Interviewer: The target is an anti-sigma factor antagonist from Chloroflexota: MKLISERKGAVLVISFAEEGGLEASNVMDFRESVMELLKEGDKVVLDLGRVNFVDSSGLGAIVALGRSLSRGGGELRLASVTPHVRTVFELTRLHRAFEIYDTVEEAVASFGTD

The starting binder is an antibody Fv, numbered sequentially along each chain: VH: QVQLQQSGAELVKPGASVKLSCKASGYIFILDFIYWVKQRPGQGLEWIGEILPFINLPNFNEKFKSKATLTVDKSSSTAYMQLSSLTSEDSAVYYCTRWNKYDYWGQGTLVTVSA VL: DIQMTQSPASLSVSVGETVTITCRASENVYHFLAWYQQKQGKSPQLLVYAISNLADGVPSRFSGSGSGTQYSLKINSLQSEDFGSYYCQHSFRPPGTFGGGTKLEIK

Where do they meet?

Designer: Mostly along the target's helices. Heavy-chain F33, L52 and F54 cover a largely hydrophobic patch around target V63, while heavy-chain E50 forms a salt bridge with target R67. Light-chain CDR-L1 lies against target M35, E36 and the L38 to E40 loop. Every structure and outcome here is predicted, with no binding measurements involved.

Interviewer: What happens with heavy-chain F33W and light-chain Y30L?

Designer: The design is computed to be strongly unfavorable. In the parent sequence, heavy-chain F33 rests on target V63, A64 and R67, and light-chain Y30 on target E36. The variant has no reliable pose. Tryptophan may be too bulky, but either substitution could be responsible.

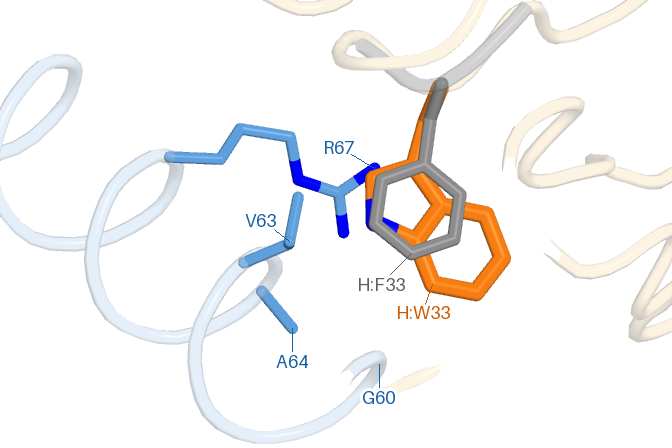
Heavy-chain F33W, with the old side chain gray, the new one orange, and target G60, V63, A64 and R67 blue. Throughout, dashed lines are the polar contacts of just the one model drawn; the text follows the consensus of the predictions, so the two can differ.

Interviewer: What about light-chain H31V and F32Y?

Designer: That pair is computed to be favorable and becomes the parent sequence. The histidine lay along target L38 to E40, whereas valine meets E40 and G72. Tyrosine keeps the ring's contact with target M35, trades S68 for G72, and hydrogen-bonds to the L38 backbone, presumably through its added hydroxyl. Light-chain Y30 also gains target K39. The new bond may anchor the loop, though neither substitution is isolated.

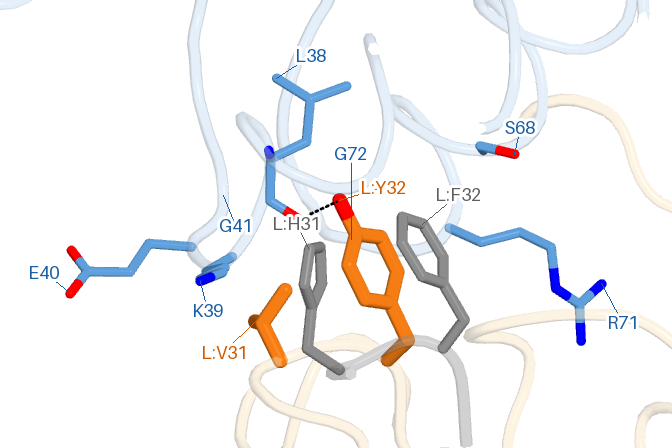
Light-chain H31V and F32Y beside target L38, E40, S68 and G72.

Interviewer: And heavy-chain N100F with light-chain G96W?

Designer: Together they are computed to be favorable, so both join the parent sequence. The CDR-H3 phenylalanine only grazes target S70, like the asparagine it replaces. The CDR-L3 tryptophan brushes target R31, where glycine had no steady contact. Elsewhere, heavy-chain Y35 gains a hydrogen bond to target R67, and light-chain F92 recovers a backbone bond to target R31 that the previous design lost. The benefit may therefore be indirect.

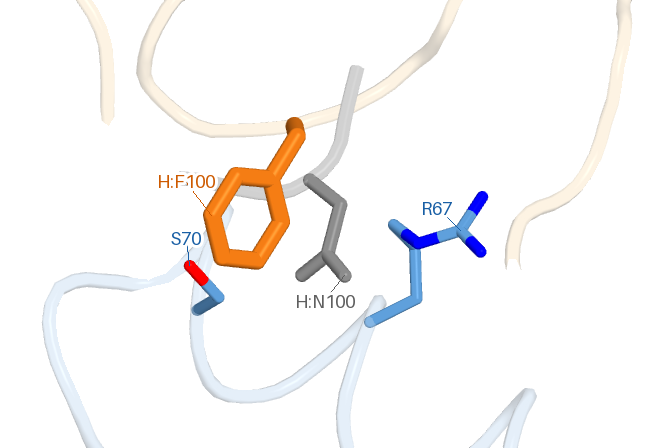
Heavy-chain N100F near target R67 and S70.

Interviewer: How do heavy-chain I28H and light-chain S91D fare?

Designer: They come out roughly neutral, so the parent sequence stays. Aspartate turns serine's faint contact with target R71 into a salt bridge, while histidine loses isoleucine's marginal touch on target R96. The cost of taking charges out of water may offset the bridge.

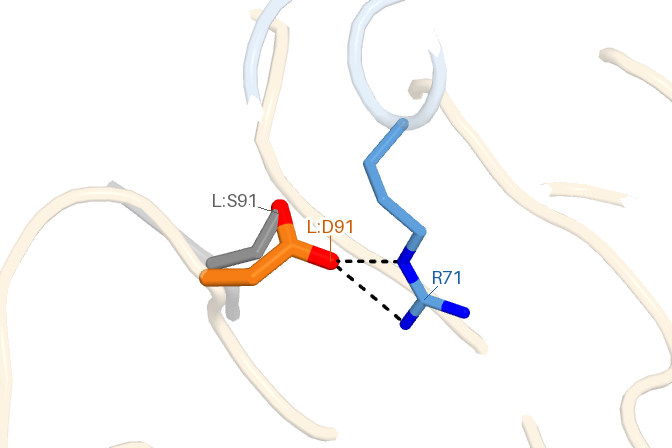
Light-chain S91D with target R71.

Interviewer: What do light-chain Y30Q and A50L do?

Designer: Their computed effect is strongly unfavorable, and no dependable pose emerges. In the parent sequence, the tyrosine leans on target K39, while the CDR-L2 alanine sits against target G72 and bonds backbone to backbone with R71. Such a close approach may suit a small residue, although losing the ring could also matter.

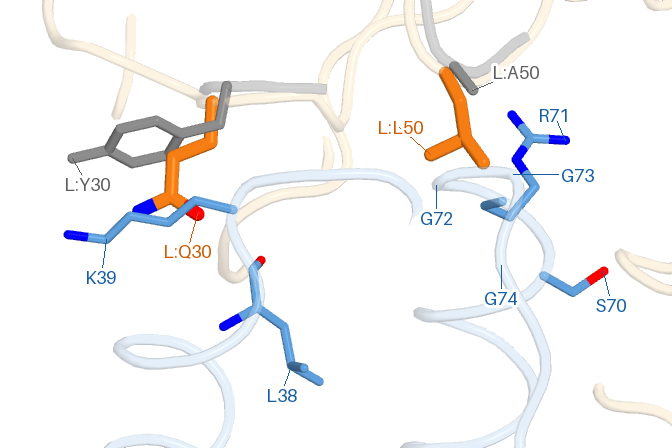
Light-chain A50L and Y30Q, overlaid on the parent pose, near target K39, R71 and G72.

Interviewer: Take heavy-chain F54T with light-chain Y32D.

Designer: This is computed to be very unfavorable, and the binder cannot be placed with confidence. Two rings disappear: one from target L59 and T92, the other from target M35, L38 and G72. Short polar replacements probably cover these surfaces poorly, and target E40 might repel the aspartate.

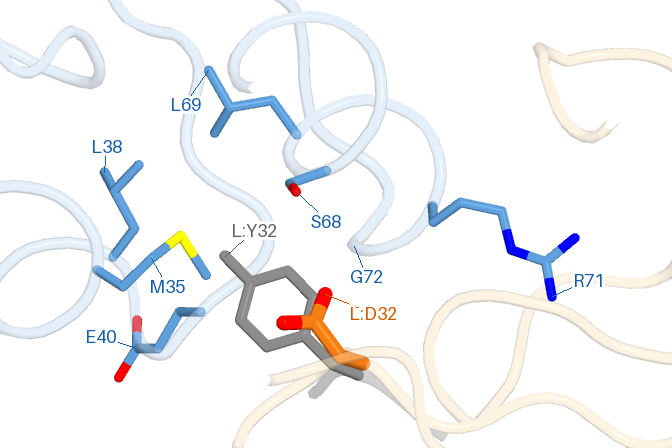
Light-chain Y32D, overlaid on the parent pose, among target M35, L38, E40 and G72.

Interviewer: And light-chain V31I plus N53H?

Designer: The computed result is strongly unfavorable. Histidine gains a hydrogen bond to target E40, where asparagine only skimmed G73. Isoleucine keeps target E40 but loses G72, and neighboring light-chain Y32 loses both target G72 and its bond to L38. One extra methylene may displace the loop, or the histidine may pull it out of alignment.

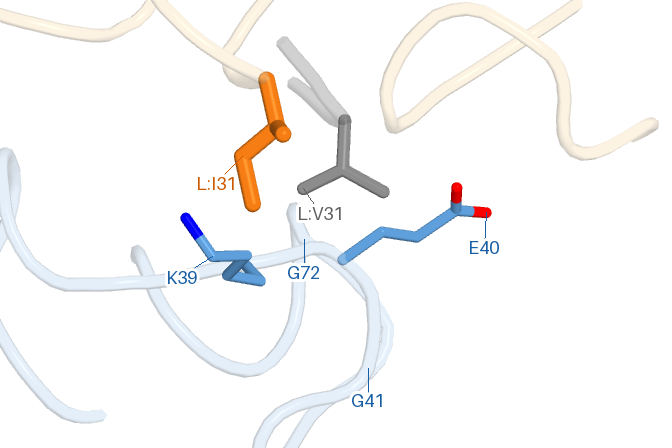
Light-chain V31I beside target K39, E40, G41 and G72.

Interviewer: What comes of heavy-chain L57E and light-chain Y30K?

Designer: They are computed to be unfavorable. Leucine brushed target S57 and tyrosine lay against target K39, but neither charged replacement finds a steady partner. Light-chain Y32 also lets go of target L38. Repulsion between the two lysines could contribute.

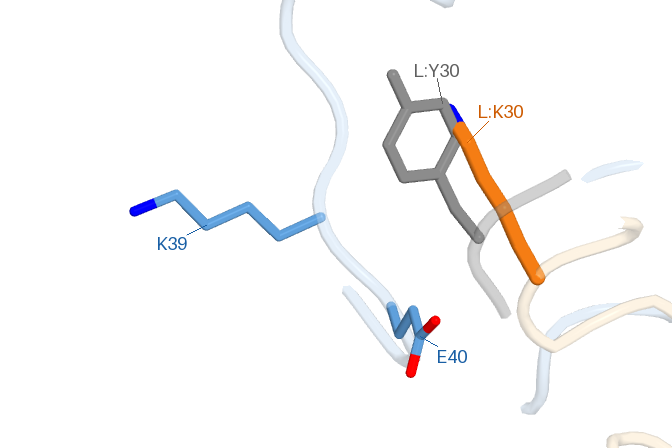
Light-chain Y30K near target K39 and E40.

Interviewer: How about heavy-chain L52F with light-chain S91V?

Designer: That design is computed to be unfavorable. Phenylalanine adds target G60 to leucine's V63 contact, and valine engages target R71 more fully than serine. However, heavy-chain Y35 loses its hydrogen bond to target R67, suggesting that the added bulk disturbs the fit nearby.

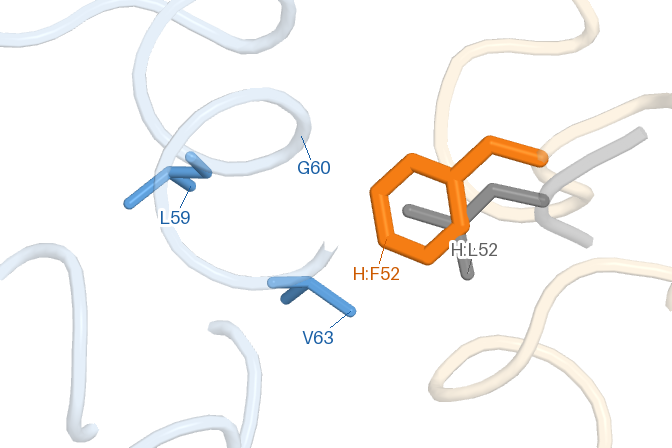
Heavy-chain L52F with target L59, G60 and V63.

Interviewer: And heavy-chain F54L with light-chain P94Y?

Designer: The prediction is essentially neutral, and neither is kept. Leucine retains target T92 but not L59, while tyrosine rests on target R31, which proline hardly reached. Hydrogen bonds to target R67 and R71 disappear as new packing forms against both, so gains and losses may cancel.

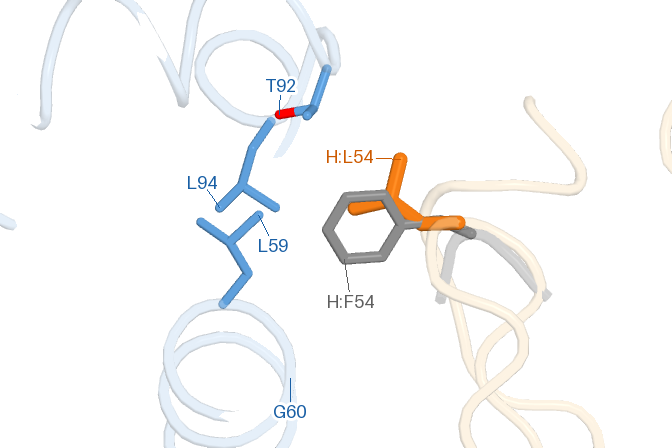
Heavy-chain F54L among target L59, G60, T92 and L94.

Interviewer: What about heavy-chain L52R and light-chain Y30W?

Designer: The pair is computed to be highly unfavorable. Tryptophan preserves the contact with target K39, but arginine leaves target V63 and only skims S57 and G60. A charge at this hydrophobic patch is a plausible cause, though not an isolated one.

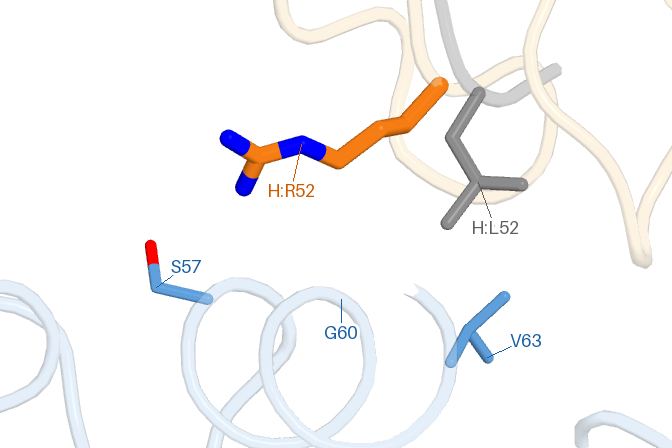
Heavy-chain L52R near target S57, G60 and V63.

Interviewer: At the same positions, heavy-chain L52M and light-chain Y30L?

Designer: These too are computed to be strongly unfavorable. Methionine still meets target V63, but the new leucine gives up target K39 for a glancing touch on L38. Light-chain Y32 loses its packing and hydrogen bond with target L38, so the trouble may lie in CDR-L1.

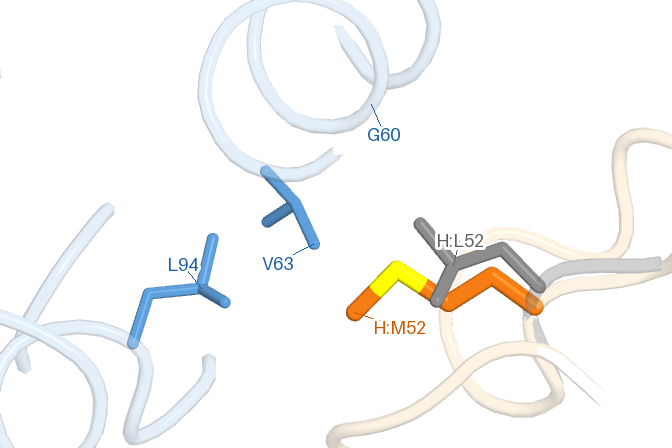
Heavy-chain L52M beside target G60, V63 and L94.

Interviewer: How do light-chain Y49T and A50W turn out?

Designer: Their effect is computed to be unfavorable. Threonine, in the framework, bonds to the backbone of target R71, a residue tyrosine only grazed. Tryptophan reaches well beyond alanine, onto target L38 to E40, S68 and L69. Yet the pose shifts: heavy-chain F33 and Y35 lose target R67, and light-chain Y30 loses target K39. The new contacts apparently fail to compensate.

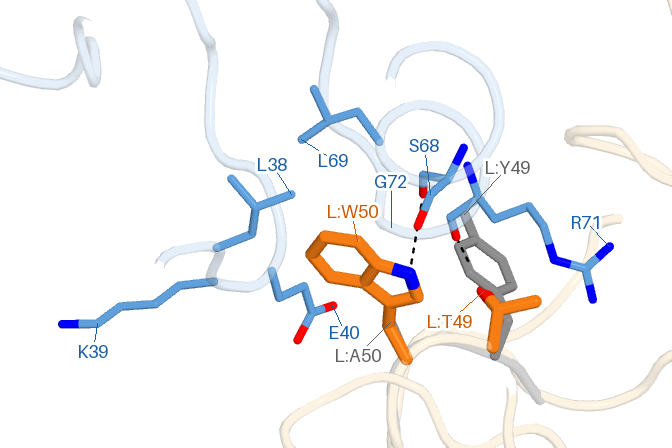
Light-chain A50W and Y49T near target E40, S68, R71 and G72, with the parent overlaid on the new pose.

Interviewer: And light-chain Y32L with P94L?

Designer: The computed outcome is unfavorable. Light-chain L32 keeps target M35 but exchanges L38 and G72 for S68 and R71, and has no hydroxyl to bond with. Light-chain L94 loses proline's slight contact with target R31. The bond between heavy-chain Y35 and target R67 also goes, so the cost may extend across both chains.

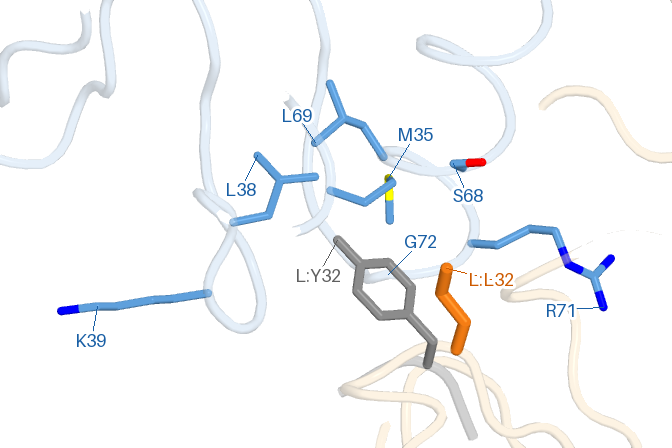
Light-chain Y32L among target M35, L38, S68, R71 and G72.

Interviewer: What do heavy-chain I28Y and F100W give?

Designer: They are computed to be about neutral, leaving the parent sequence in place. Tyrosine hydrogen-bonds to target R93, and tryptophan reaches target V63, G66, R67 and F98, whereas their predecessors only brushed target R96 and S70. The contacts do not explain the lack of benefit.

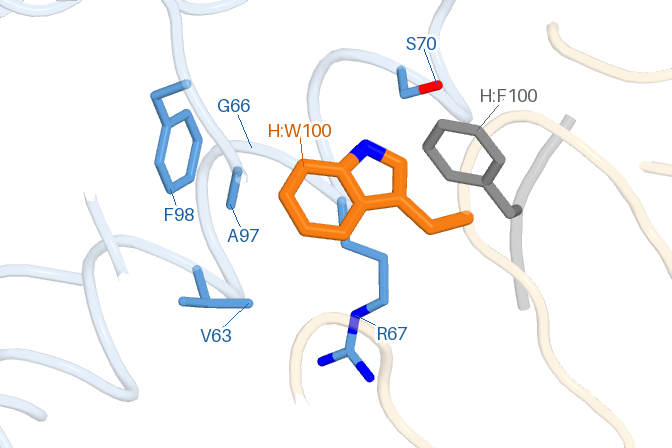
Heavy-chain F100W with target V63, G66, R67 and F98.

Interviewer: Which design is best overall?

Designer: The one carrying heavy-chain N100F and light-chain H31V, F32Y and G96W. It is computed to be far more favorable than the start, with a confidently predicted interface: VH: QVQLQQSGAELVKPGASVKLSCKASGYIFILDFIYWVKQRPGQGLEWIGEILPFINLPNFNEKFKSKATLTVDKSSSTAYMQLSSLTSEDSAVYYCTRWFKYDYWGQGTLVTVSA VL: DIQMTQSPASLSVSVGETVTITCRASENVYVYLAWYQQKQGKSPQLLVYAISNLADGVPSRFSGSGSGTQYSLKINSLQSEDFGSYYCQHSFRPPWTFGGGTKLEIK

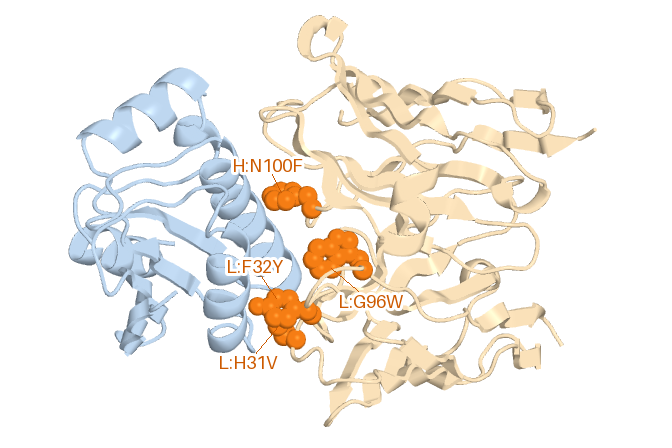
The whole final complex, with the target pale blue, the binder pale orange and the substituted side chains as orange spheres.

Interviewer: So what does this target want from a binder?

Designer: Substitutions came in pairs, so individual preferences are inferences. Along target M35 to E40, the predictions favor light-chain Y30, a compact V31, and Y32 with its ring on target M35 and its hydrogen bond to the L38 backbone. They also favor a small light-chain A50 against target G72, and retain light-chain F92 on target M35.

Around target V63, they favor hydrophobic residues of the present size, heavy-chain F33 and L52. Target R67 and R71 take packing from heavy-chain W99 and hydrogen bonds from heavy-chain Y35 and light-chain Y36, respectively, perhaps supported by the aromatic pair of heavy-chain F100 and light-chain W96.

The predictions argue against charge at heavy-chain 52 or light-chain 30 and 32, extra bulk at heavy-chain 33 or light-chain 31 and 50, and new contacts that come at the expense of the bond to target L38.